Q: The target is MobC, a plasmid mobilization relaxosome protein from Fusobacterium.

Target sequence: MEKKLKQFTVRLTKEDHLKLILQAEKLNISQAELLRELIRKNLIDDIGELNELLDDLRKVVRNLSNNINQIAKKVNSSILINELEEAKKLHEEITKVWQLLKS

Starting binder: SDGGSSSKLKKKIKKVKRILKAARALQALLEAILEEEEEEEEEDEDDDTVSITKMVDLLLAVVDAAKDLKKALLS

Here is the predicted structure of the unmutated complex.
Amino acid sequence: MEKKLKQFTVRLTKEDHLKLILQAEKLNISQAELLRELIRKNLIDDIGELNELLDDLRKVVRNLSNNINQIAKKVNSSILINELEEAKKLHEEITKVWQLLKS
Amino acid sequence: SDGGSSSKLKKKIKKVKRILKAARALQALLEAILEEEEEEEEEDEDDDTVSITKMVDLLLAVVDAAKDLKKALLS
């Protein structure tokens, strides 16, 4: 099958063209490459997927905090106290990194 | 096939997927610990020693899973 690029011309508002320029610069690609990626690679779907994954992570991190606290209330042995403190410290580190990824 | 901009976003998605997988594994271990505590409240006295050993094993697995999650977050 012969594969040839189709040429297509579209008019954009000044605002839309500026957005295209800025997005292409942020992604370090040409405007034409950005348009092709949006159509074929579903860049908008990838952004949506990332947002869903970050929201899922937020929920899991919150549930981790709740579960750790419930276990801490039920622990009757000094052996378990040390392991629980390590889990709490790691949860705090996870929360910090999550906030950095969200930004 | 993938260009520069799409590759950066896909790498971020892959990193978040690794983090989420590790966080869900940690959550499942914590939920197993909470479920084990609930069963101990319903069980006979004769199983106390076995239940404590199982709880310690689960908590050690939680620490290991949390360390794996930390590695995934920092990588």

A: The structures and binding changes discussed for each mutant are computed predictions, not measurements.

Q: What does L30K do?

A: L30, on the binder's first helix, rests against target L64, N67, I68 and I71. The mutation is predicted to be harmful, so the starting design remains the incumbent. The mutant cannot be placed reliably on the target, plausibly because burying a charge among those largely nonpolar side chains is costly.

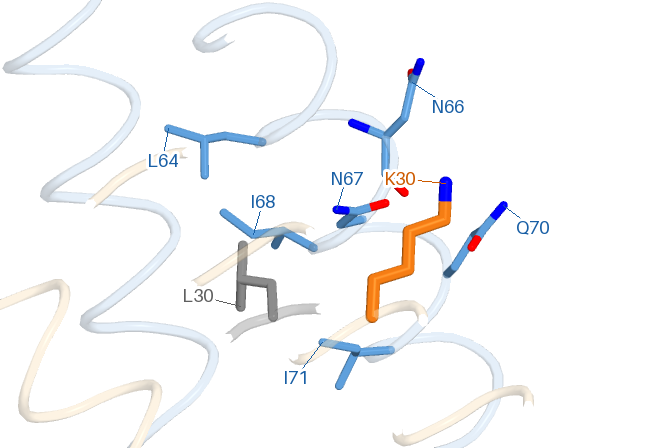
L30K overlaid on the incumbent's pose, with the old side chain gray, the new one orange, and target residues including L64, N67, I68 and I71 blue. Each close-up shows one of several predicted models, with close polar atoms joined by dashes; some don't hold up in repeat predictions, and the text doesn't count them.

Q: And I19V, on the same helix?

A: Binder I19 touches target L57. Shortening it is predicted to be harmless but no help, so isoleucine stays. The pose shifts, yet valine still reaches L57, which may make the missing carbon dispensable.

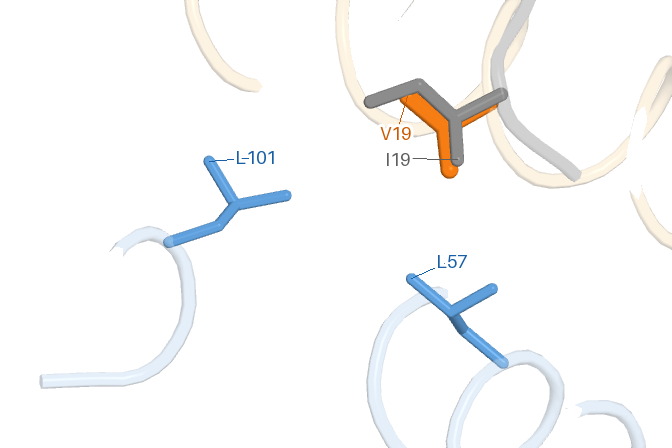
I19V beside target L57 and L101.

Q: How about I13F?

A: Binder I13, early in the first helix, lies against target D46 and L50. Phenylalanine is predicted to weaken binding and is dropped. No dependable bound arrangement emerges, so the cause is uncertain, but a rigid ring may be too bulky for this spot.

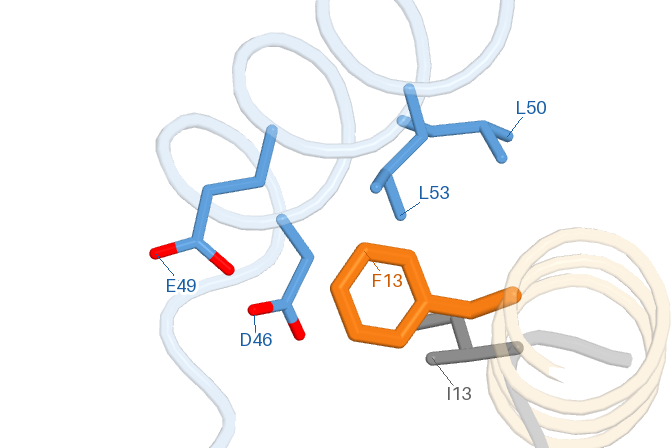
I13F with target D46, E49, L50 and L53.

Q: What happens with L59I?

A: L59, on the binder's second helix, contacts target L80. The mutant ranks about level with the incumbent and is not kept. In a shifted pose, isoleucine meets target L80 and E83, suggesting that either shape of this nonpolar side chain serves.

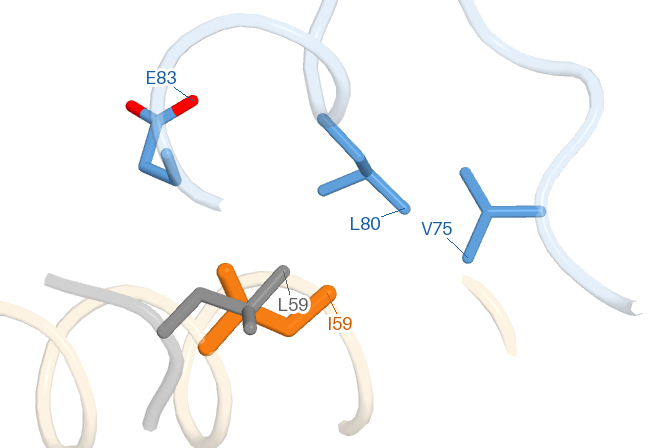
L59I near target V75, L80 and E83.

Q: What about S1Y?

A: S1 sits in the binder's opening loop and has no lasting contact with the target. Predicted binding is essentially unchanged, and serine stays. Tyrosine finds no steady partner either, so its ring presumably has nothing to add.

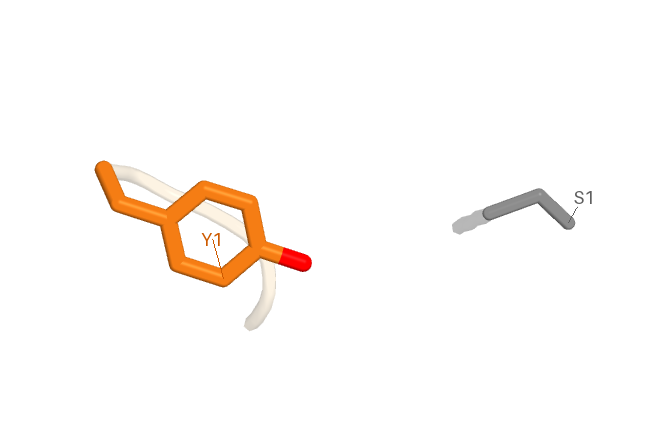
S1Y, with the old binder overlaid on the new pose and no target residue near enough to show.

Q: And S5E?

A: Binder S5, at the start of the first helix, also lacks a stable target contact. The mutation is computed to be neutral and is left behind. Glutamate gains no regular partner, and a new contact elsewhere, between binder Q27 and target N63, brings no evident benefit.

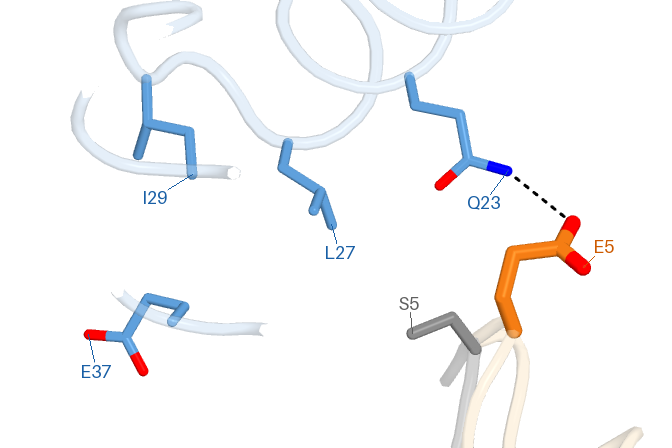
S5E with target Q23, L27, I29 and E37.

Q: How does V56W fare?

A: V56, on the binder's second helix, leans on target L80. Tryptophan ranks about the same, so valine remains. The larger side chain spreads across target I79, L80 and E83. There seems to be room for bulk here, but touching more of the target need not improve predicted binding.

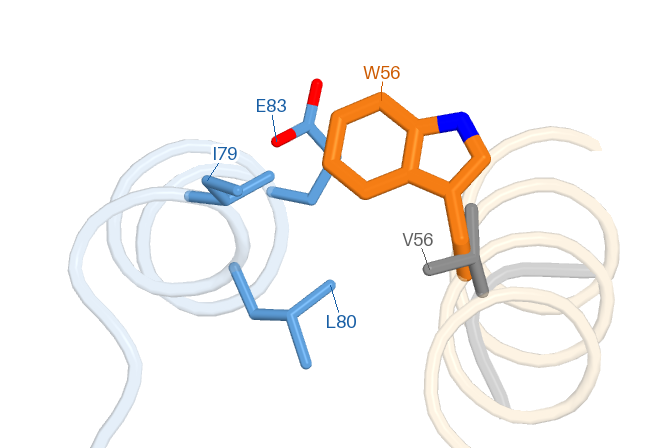
V56W alongside target I79, L80 and E83.

Q: What does A66Q do?

A: Binder A66, farther along the second helix, touches target L90. Glutamine is predicted to strengthen binding greatly, and this mutant becomes the incumbent. Q66 lies against target A87, L90 and I94 and hydrogen-bonds to the backbone of A87. Its methylene groups probably fill space that alanine leaves empty, while its amide reaches a polar partner.

The pose also shifts, which may contribute. Binder Q27 gains a hydrogen bond to target N63, binder I52 meets target I79, and binder E37 leaves target K74.

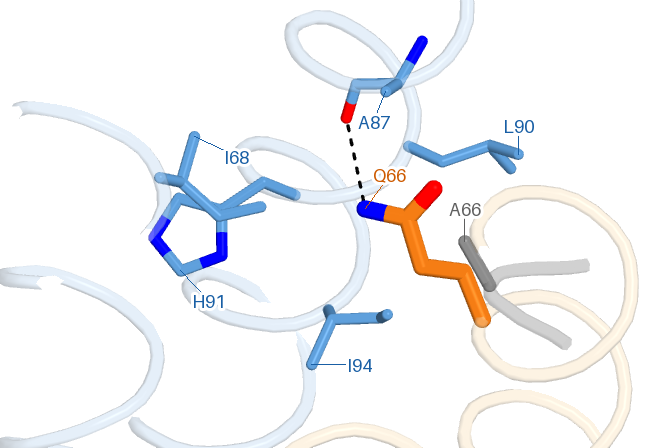
A66Q among target I68, A87, L90, H91 and I94.

Q: With A66Q in place, what about L30Y?

A: Binder L30 still sits against target L64, N67, I68 and I71. Tyrosine is predicted to be harmless, without a gain, and is not adopted. It keeps the same neighbours, so the site appears to accept a large uncharged side chain. Elsewhere, binder L20 gains target V60 and binder E37 gains target V75, while binder Q27 loses target N63.

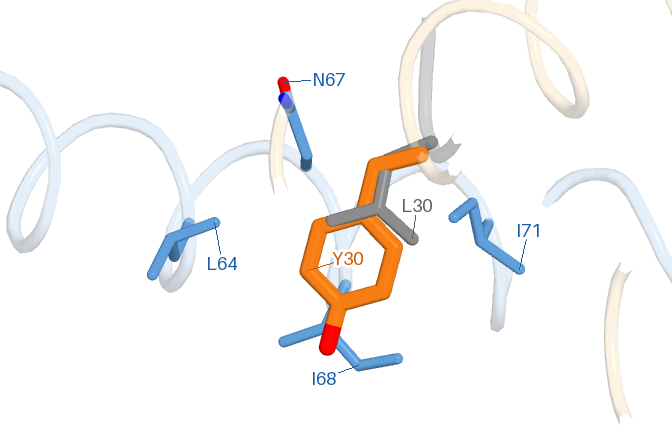
L30Y with target L64, N67, I68 and I71.

Q: How does Q66N compare?

A: Binder Q66 contacts target A87, L90 and I94, with a hydrogen bond to the A87 backbone. Asparagine ranks far lower, so glutamine stays. N66 hydrogen-bonds to target E83 instead and touches E86 and L90, giving up A87 and I94. The same amide on a chain one carbon shorter apparently cannot reach the same partners. Contacts also rearrange along the binder's first helix.

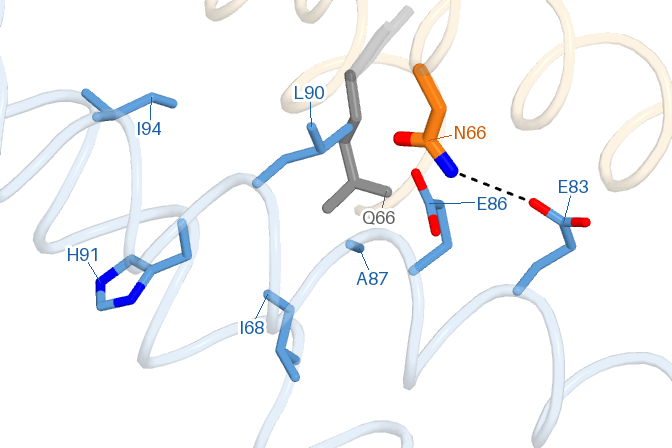
Q66N with target residues including E83, E86, A87, L90 and I94.

Q: And Q66T?

A: This replaces the same binder glutamine, which spans target A87, L90 and I94. It is computed to be strongly unfavorable and is discarded. Threonine retains only L90. Although it can form hydrogen bonds, its branched side chain is probably too short to reach the target backbone.

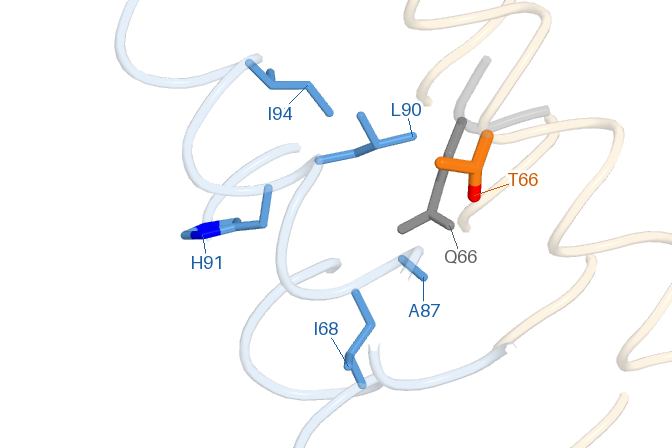
Q66T near target I68, A87, L90, H91 and I94.

Q: What about Q66F?

A: Again the starting point is binder Q66, bonded to the backbone of target A87 and nestled against L90 and I94. Phenylalanine is predicted to be very harmful, and the incumbent stands. The ring contacts target I68, A87, L90, H91 and I94 but cannot make the backbone hydrogen bond. A new salt bridge from binder K67 to target E86 does not compensate. Together, the mutants here suggest that reach and a polar tip are both needed.

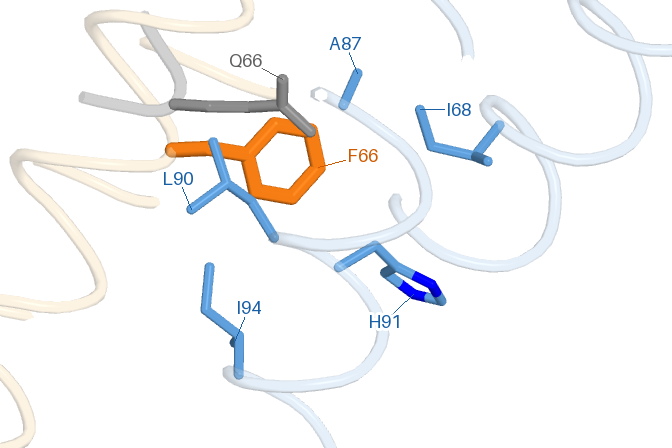
Q66F among target I68, A87, L90, H91 and I94.

Q: What happens with L30Q?

A: Binder L30 is in contact with target L64, N67, I68 and I71. Glutamine is predicted to be helpful, making A66Q+L30Q the incumbent. Q30 stays against L64, N67 and I71 and hydrogen-bonds to N67 and the backbone of L64. The I68 contact goes, as does the link from binder Q27 to target N63.

A neutral amide with partners for its polar atoms may more than repay the lost packing. That would fit leucine and tyrosine being comparable here, and charged lysine ranking lower in the starting design.

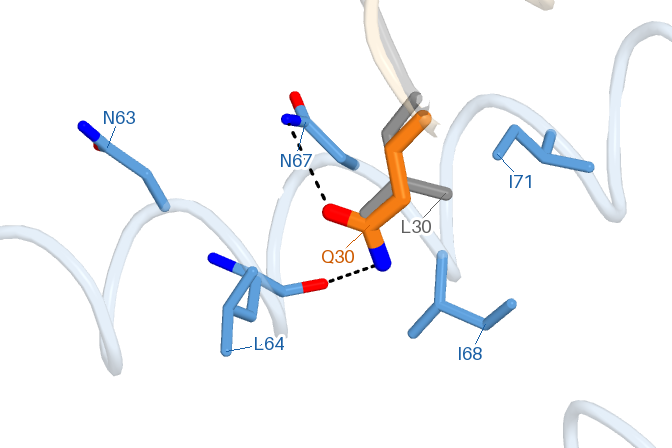
L30Q with target N63, L64, N67, I68 and I71.

Q: How does L60K fare on that background?

A: L60, on the binder's second helix, lies next to target E83. Lysine leaves predicted binding about where it is and is not carried forward. It touches E83 without forming a salt bridge, so its hydrocarbon stem may simply stand in for leucine. Binder L9 also picks up target L43.

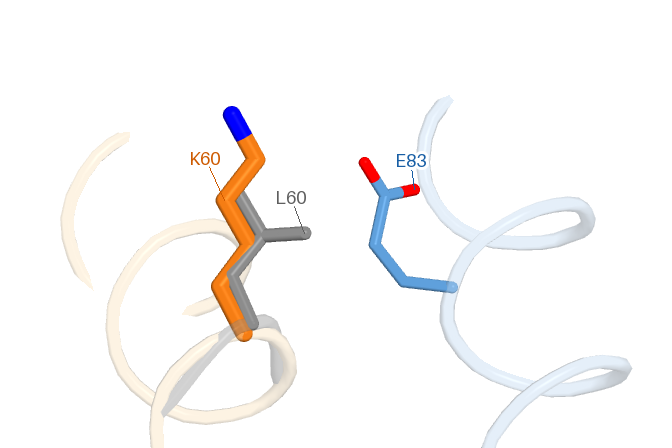
L60K beside target E83.

Q: And L60R?

A: Binder L60 again has target E83 as its neighbour. Arginine is computed to be neutral, so leucine stays. R60 keeps the contact and does form a salt bridge with E83. The contacts do not explain the lack of gain, though charge pairs exposed to water often contribute little.

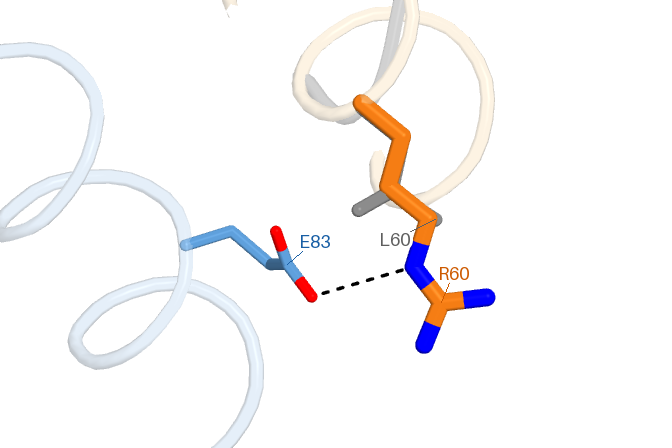
L60R beside target E83.

Q: What does V16S do?

A: V16, on the binder's first helix, sits among target L50, L53 and L54. The mutant ranks about the same, and the incumbent is unchanged. Serine keeps only L53, but binder K12 gains a hydrogen bond to the backbone of target N28, and binder A23 meets target V60. These gains may offset the lost nonpolar contact.

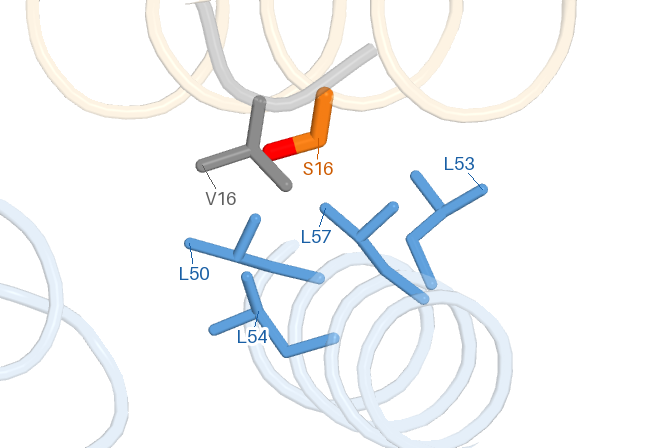
V16S with target L50, L53, L54 and L57.

Q: Which design ranks highest overall?

A: It is A66Q+L30Q, which ranks far above the start and has a confidently predicted interface.

Final binder: SDGGSSSKLKKKIKKVKRILKAARALQALQEAILEEEEEEEEEDEDDDTVSITKMVDLLLAVVDAQKDLKKALLS

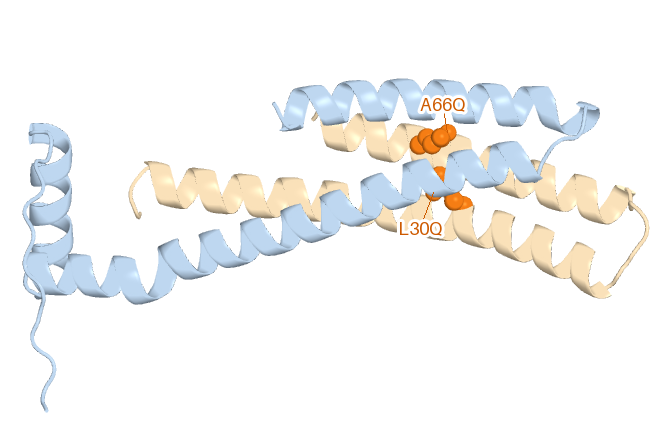
The whole final complex, with the target pale blue, the binder pale orange, and the side chains from L30Q and A66Q as orange spheres.

Q: So what does this target want from a binder?

A: The predictions favor a pair of helices covering the target's long nonpolar helical surfaces. On the binder's first helix, L9, I13, V16, I19, L20, L26, I33 and L34 follow the target from I47 to I71. Alongside them, binder K10, K17 and R24 form salt bridges with target D46, E49 and D56, respectively. On the second helix, binder M55, V56 and L59 gather around target L80, while binder V63, L69, L73 and L74 cover the target from A87 to L101. Binder K70 pairs with target E93. Most of these roles rest on modelled contacts alone.

Within that surface, the predictions favor glutamine at binder positions 66 and 30, probably because it can both lie against nonpolar neighbours and hydrogen-bond to the target backbone. Position 66 appears the more demanding, since the shorter asparagine and threonine and the nonpolar phenylalanine all rank far below glutamine. Position 30 accepts leucine or tyrosine, though glutamine is preferred.

The predictions also argue against lysine at binder position 30 and phenylalanine at 13. They offer little reward for extra bulk at 56, positive charge at 60, conservative swaps at 19 and 59, or the mutations at 1 and 5, which find no steady partner on the target.